# Reading the interface between a minibinder and a YdeI/OmpD-associated protein

The starting design is a helical minibinder of 70 residues, modelled with its third and fourth helices against a YdeI/OmpD-associated family protein from Mucilaginibacter.

Starting binder: MYEEVIEYAEKNFTPEEFELFMKLLEKYKDKYNPLDVLELIYEDFAEHYGIVGEKEFRIFMEFFRIIKNQ

Target: MNALAKKLLIKPDASWLFYNVPAECMEQLQPLPDGLKATTAVGGAVNGILFFSTKRAQLIEQLTALTPIIKDETVVWVCYPKKSSDMDTDLAMMQWDMLPTFNLDAVANAAFDDTWTCVRLRHLGLRKSSGMALADIKQNEYGQYIDVDNKIITLPPDVQEALQAEPAAYQTYEKLTWSHRKEYIMWIVGAKQQKTRDARLEKMVEMLLKGKKNPAEK

Computed backbone of the complex, before any changes:
């Protein structure tokens, strides 16, 4: 099996879209794995997509065309010119701020050849399945207390009372980052029974007096 | 200029990765502006390892953030 194809996760019997791939780059991928179904035009669902881009405006147009066929399991690589190449490009590793608009994240890189480098894009749906996203906080019971957009926390009345009763703990709490304060509040609000919530309130104050940054810190 | 990046790299890279990073930083630091230096190191890292996984990719994203905020 071709080592570059293996590196890019191009597997036997898979279906792949090779979108805007230079002919010389396609040659470097030969031989493709046995039974691979290759296409060059956007159509039905595929297992993987490899595409090449040299300009930011071009990349946005390409992502607009590709987004309808990108699923959680789709392997997506975009290749762009290396800084060390002579190619005219406005793409750089740190300028991919448009990806969230397409529900994508950049998660790895690989060398293609002396001219091209590749970034792996992942559909954000997989990331959502591994934990609670900030958007989910806005849509549930925590949203009463946690304003993710403005990084504001409104203390529940019982938490406010507990902290006011112990000023040293309150001072520690106020010095925490928004993220750490959020973790404490979610821990308290997430208690299903009042007895558990009361116990967590007591423990929160104790932890803060000891300088603990979040409820999981030992 | 690179002190915070080096500190972050030492804490987060394996010893082998950190050694390569320092070698590449020395190669480029006096020849290019800091953002270009990081881009060239990134390219050479990917070429050396073939692929840079998510952990190491996030470390490079932090380097960019550190330099951009200086």
């Amino acid at each position: 099996m071709n080592a570059l194809a293996k590196k890019l996760l191009i597997k036997p019997d898979a279906s792949w879209l090779f979108y805007n791939v230079p002919a010389e780059c396609m040659e470097q991928l030969q031989p493709l794995p046995d039974g691979l179904k290759a296409t060059t035009a956007v159509g039905g669902a595929v297992n993987g997509i490899l595409f090449f881009s040299t300009k930011r405006a071009q990349l946005i147009e390409q992502l607009t065309a590709l987004t309808p066929i990108i699923k959680d399991e789709t392997v997506v690589w975009v290749c762009y010119p290396k800084k060390s190449s002579d190619m005219d490009t406005d793409l750089a590793m740190m300028q991919w701020d448009m990806l969230p608009t397409f529900n994508l994240d950049a998660v790895a890189n690989a060398a293609f050849d002396d001219t091209w480098t590749c970034v792996r894009l992942r559909h954000l749906g997989l990331r959502k399945s591994s934990g609670m996203a900030l958007a989910d906080i806005k849509q549930n019971e925590y949203g009463q207390y946690i304003d993710v957009d403005n990084k504001i926390i409104t203390l529940p009345p019982d938490v406010q009372e507990a902290l006011q009763a112990e000023p040293a703990a309150y001072q520690t709490y106020e010095k925490l980052t928004w993220s750490h304060r959020k973790e404490y509040i979610m821990w308290i609000v997430g208690a299903k029974q009042q007895k558990t919530r009361d116990a967590r309130l007591e423990k929160m104050v104790e932890m803060l007096l000891k300088g603990k940054k979040n409820p999981a810190e030992k | 200029m690179y002190e915070e990046v080096i500190e972050y790299a030492e804490k987060n890279f394996t010893p082998e990765e950190f050694e390569l990073f320092m070698k590449l930083l020395e190669k480029y630091k006096d020849k290019y502006n800091p953002l270009d230096v990081l881009e060239l190191i990134y390219e050479d890292f990917a070429e050396h390892y073939g692929i840079v996984g998510e952990k190491e990719f996030r470390i490079f994203m932090e380097f960019f953030r550190i330099i951009k905020n200086q």

Binder helix 3 runs past target K82, K83 and M93. The following loop pairs its backbone with target N109, and helix 4 covers the neighbouring strand residues and target M94. All structures and binding effects here are computed estimates that await experimental confirmation. Each round applies its changes to the running best.

## Helix 3 and nearby positions

Q: How does the variant with E43Q and R58K fare against the target, compared with the starting design?

A: It is predicted to fare better, and both changes carry forward. In a shifted pose, binder Q43 keeps the hydrogen bond to the target's K83 backbone and now rests against target T117. On helix 4, K58 gives up the arginine's salt bridge to target D105. Neither change can be credited alone.

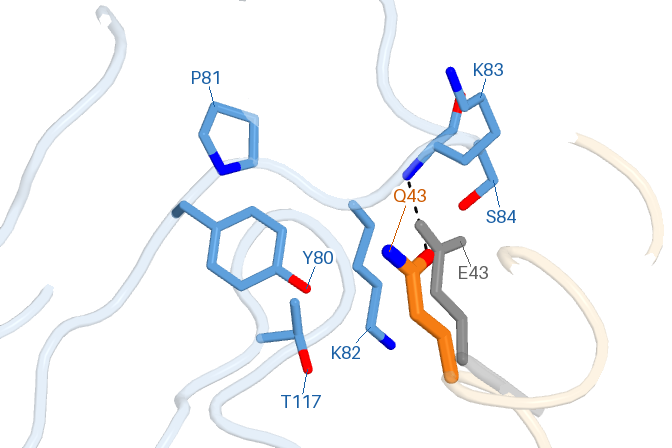
E43Q near target K82, K83 and T117, with the old side chain gray, the new one orange and target residues blue. Each close-up shows one of several predicted models, with close polar atoms joined by dashes; the text follows the consensus of the predictions, so the two can differ.

Q: How does E39V change binding to the target?

A: It erodes predicted binding and is dropped. Binder E39 hydrogen-bonds to target Y80 and the M93 backbone. Valine can make neither bond and touches only target K83 as the pose shifts, which suggests that the polar tip matters.

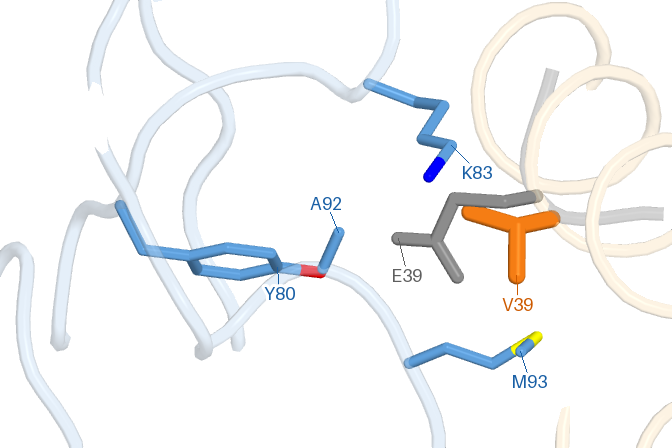
E39V among target Y80, K83, A92 and M93.

Q: How does E47D alter the way the binder recognises the target?

A: Modelled recognition improves, and D47 joins the running best. The shorter acid on helix 3 keeps the salt bridge to target K82, leaves target A111 and no longer sits close to target D114. Less repulsion between negative charges is a likely reason.

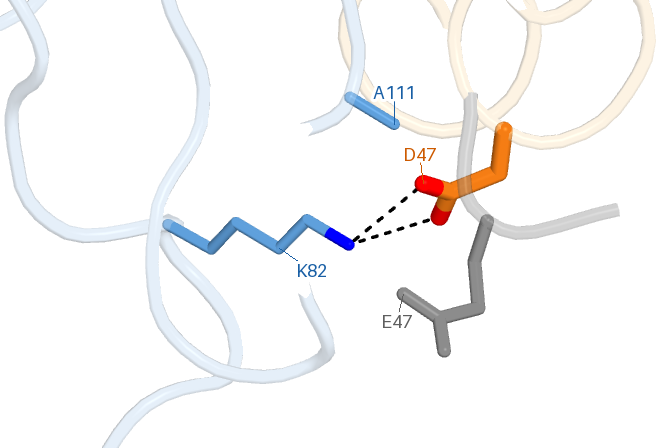
E47D beside target K82 and A111.

## The loop and its flanking helices

Q: Is the G50I variant worse at binding the target than the running best?

A: Yes, it is predicted to be far worse, so glycine stays. This loop position exchanges a backbone hydrogen bond with target A111 for contact with target K7, and binder I51 leaves target A110. The loop may need a backbone shape that glycine adopts more easily.

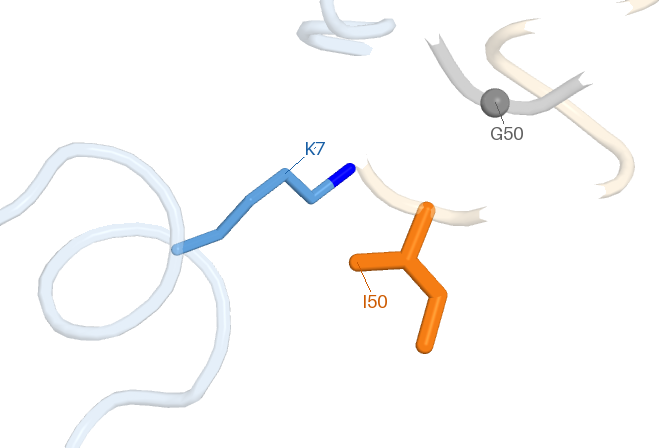
G50I next to target K7.

Q: Does the variant with D36Y and K58W gain or lose affinity?

A: It loses a great deal of predicted affinity and is set aside. On helix 3, Y36 replaces a salt bridge to target K83 with a hydrogen bond to its backbone. Binder W58 only grazes target A106, where lysine had no steady partner, and the pose shifts. Lost charge or added bulk could be responsible, but this round cannot separate them.

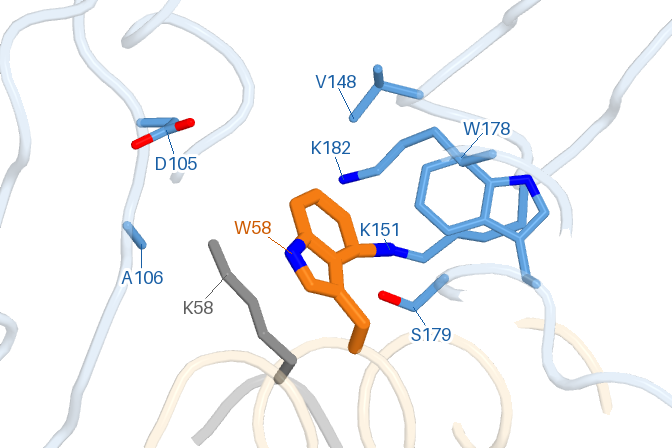
K58W with surrounding target residues, including D105, A106 and W178.

Q: Would you expect V52K with M61I to loosen the binder's hold?

A: Yes, the computed hold loosens sharply, and neither is kept. In the loop, V52 nestles against target N109 and pairs with its backbone, whereas lysine hardly reaches it. On helix 4, I61 still meets target M93. The loop change looks the likelier cause, though it is not tested alone.

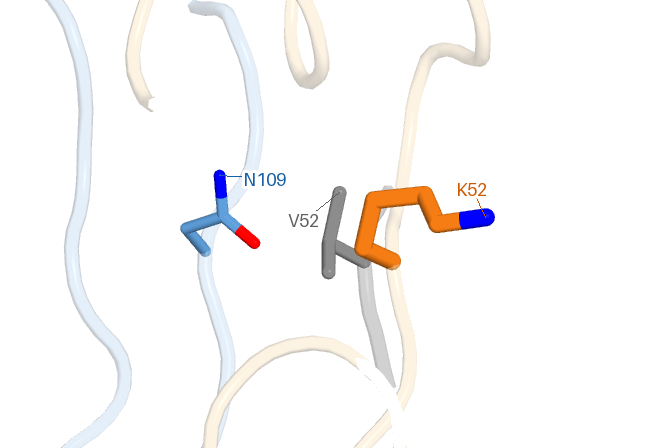
V52K beside target N109.

## Charged side chains across the interface

Q: How does the E54W variant fare compared with the running best?

A: It fares far worse in the prediction and is discarded. On helix 4, E54 forms a salt bridge with target R122. Tryptophan keeps the contact with target V107 but cannot supply the charge. The pose shifts, and binder F57 comes away from target V107, A108 and N109.

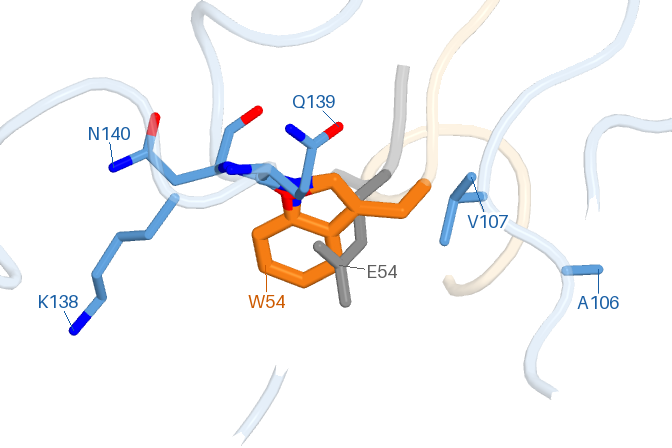
E54W near target A106 and V107, with the old binder laid onto the new pose.

Q: What does D47K do to binding?

A: It weakens predicted binding, so aspartate remains. The salt bridge to target K82 disappears, and the lysine merely brushes target K82, A111 and D114. Taken with E47D, this suggests that the position suits a short acid.

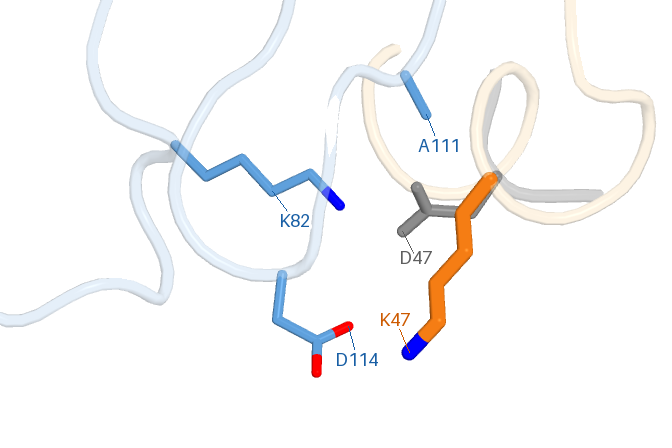
D47K with target K82, A111 and D114.

Q: How does E54D affect recognition of the target?

A: Modelled recognition worsens greatly, and E54 stays. Binder D54 makes a backbone hydrogen bond with target V107 but loses the salt bridge to target R122. Since tryptophan also loses that bridge, the position appears to need both negative charge and glutamate's reach.

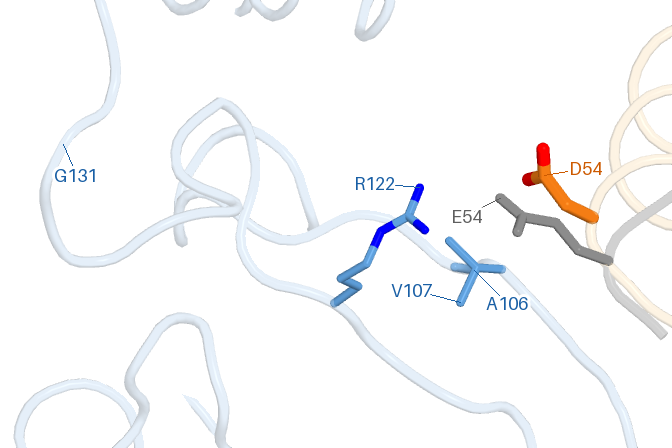
E54D near target A106, V107 and R122.

Q: Is the E39Y variant worse at binding than the running best?

A: Yes, it is computed to be much worse and is dropped. The variant cannot be placed reliably on the target, so its contacts are unknown. Plausibly, the ring cannot reproduce glutamate's hydrogen bonds to target Y80 and M93.

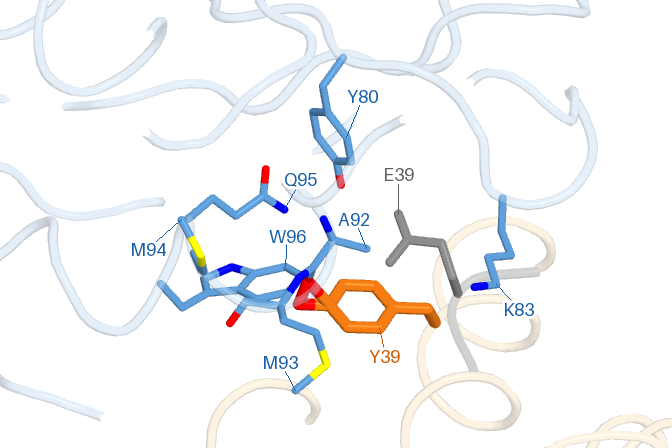
E39Y with target Y80, K83, M93 and W96.

Q: Does the R65N variant gain or lose affinity?

A: Neither; predicted affinity is about the same, and the running best keeps R65. This helix 4 arginine only skims target D149, and asparagine finds no lasting partner, so little seems to be at stake.

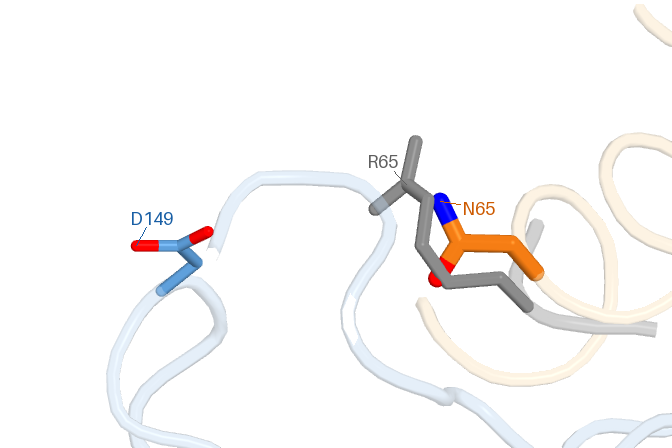
R65N near target D149.

## Around the target's methionines and adjoining strand

Q: Would you expect F57I to loosen the binder's hold?

A: No, the modelled hold is roughly unchanged, and F57 stays. On helix 4, isoleucine still covers target A106, V107 and A108, though it misses the ring's contacts with target M93 and N109. Other contacts come and go, and new ones, such as binder Y42 with target M94, may compensate.

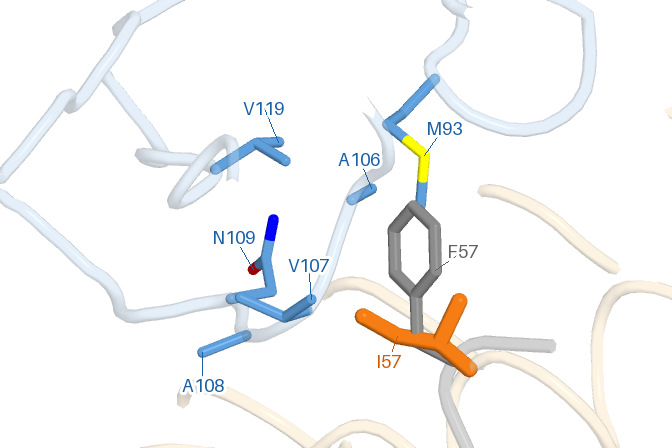
F57I with target M93, A106, V107, A108 and N109.

Q: How does the variant with F57Y and F64M fare against the target?

A: It is predicted to fare worse, and both phenylalanines remain. Of the old ring's partners, binder Y57 retains only target A106. Further along helix 4, M64 keeps target M94 but loses M93. A hydroxyl may be unwelcome on this nonpolar patch, although either change could be responsible.

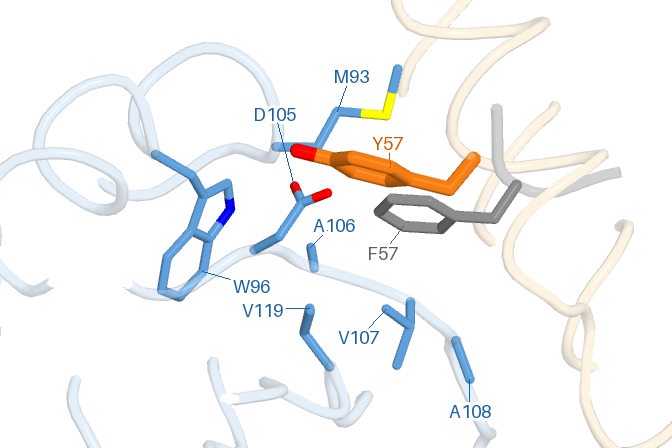
F57Y among target M93, W96, A106 and V107.

Q: How does E39G change binding?

A: It erodes predicted binding severely and is discarded. No dependable bound arrangement emerges. Glycine has no side chain to reach target Y80 or M93, so the trouble at this position is probably more than excess bulk.

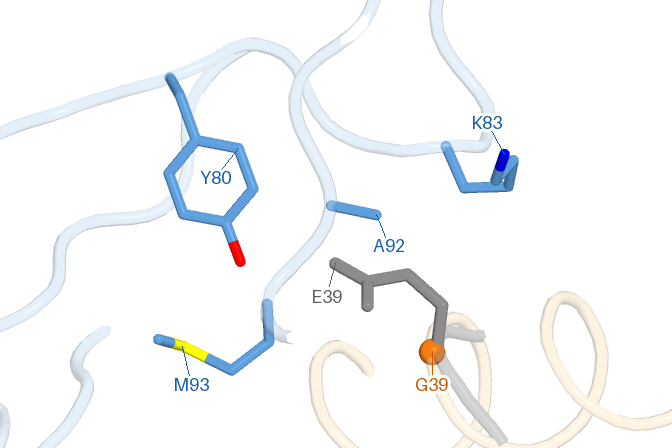
E39G near target Y80, K83, A92 and M93, with the variant laid onto the earlier design's pose.

Q: How does L35P alter recognition of the target?

A: Recognition is predicted to improve, and P35 carries forward. Leucine has no steady target contact, whereas proline sits against target M94. Binder I67 also reaches that methionine, and binder F57 gains target V119. Proline often disrupts helices, but may be tolerated this early in helix 3.

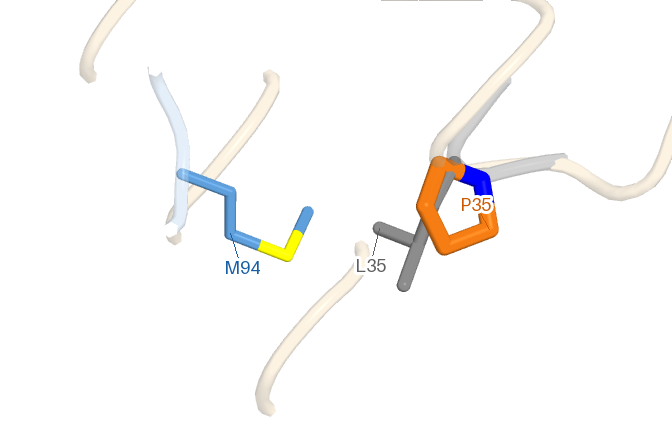
L35P beside target M94.

Q: Is the variant with I51V and G53P worse at binding than the running best?

A: No, it is predicted to be better, and both loop changes are kept. Binder position 51 moves from target W77 and A110 to K7, while binder G50 loses a backbone hydrogen bond to that lysine. Binder P53, like the glycine, scarcely meets target V107. These contacts do not explain the gain; proline might stiffen the loop, but neither change is isolated.

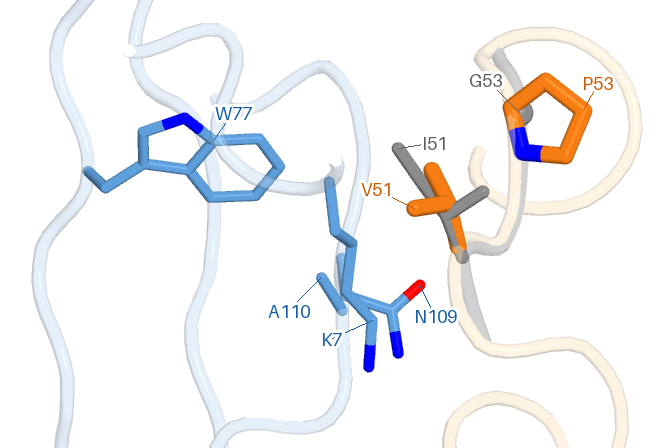
I51V and G53P with target K7, W77, N109 and A110.

Q: Does the E39F variant gain or lose affinity?

A: Its predicted affinity falls steeply, so E39 stays. Phenylalanine lies against target K83, A92 and M94 but forfeits the hydrogen bonds to target Y80 and M93, and binder P35 loses its target contact. Nonpolar contact apparently cannot replace those bonds.

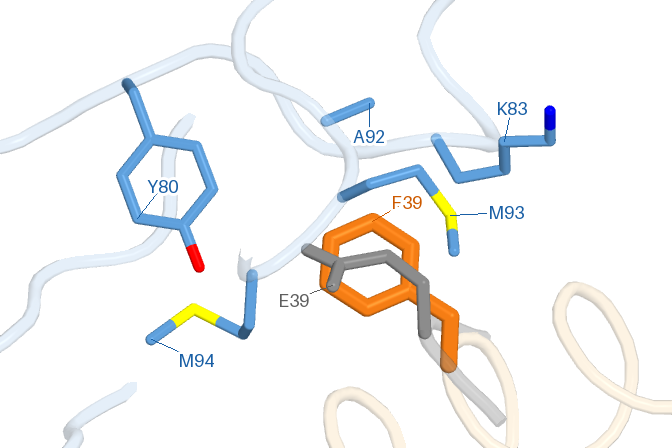
E39F among target Y80, K83, A92, M93 and M94.

## The interface as a whole

The overall best design carries L35P, E43Q, E47D, I51V, G53P and R58K, and is predicted to bind far better than the start.

Final binder: MYEEVIEYAEKNFTPEEFELFMKLLEKYKDKYNPPDVLELIYQDFADHYGVVPEKEFKIFMEFFRIIKNQ

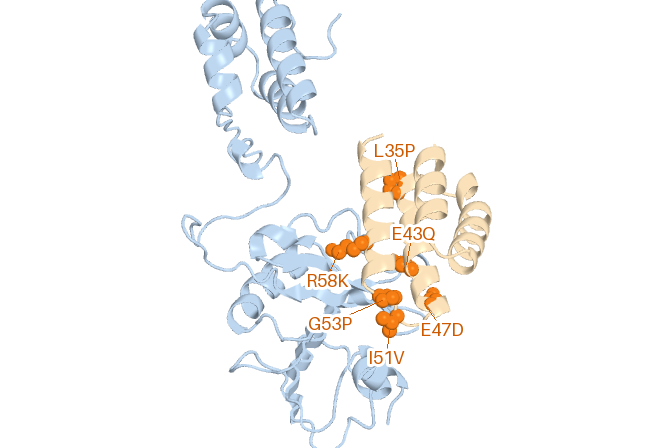
The final complex, with the target pale blue, the binder pale orange and side chains that differ from the start as orange spheres.

The predictions favor acids matched in length to their sites. Binder E39 hydrogen-bonds to target Y80 and M93, and valine, tyrosine, glycine and phenylalanine all fall short of it. Position 54 needs glutamate to reach target R122, while position 47 does best with aspartate beside target K82. In the final model, binder D36 and Q43 engage target K83, and binder K58 now bridges to target D105, though none is tested alone.

They also favor nonpolar cover for the target's strand and methionines: phenylalanine or isoleucine at binder position 57, with P35, M61 and F64 around target M93 and M94. The preferred loop keeps G50 and V52 paired with the target backbone, alongside V51 and P53 together. Avoid replacing E39, shortening or neutralising E54, reversing the charge at position 47, or putting a bulky branched residue in place of G50.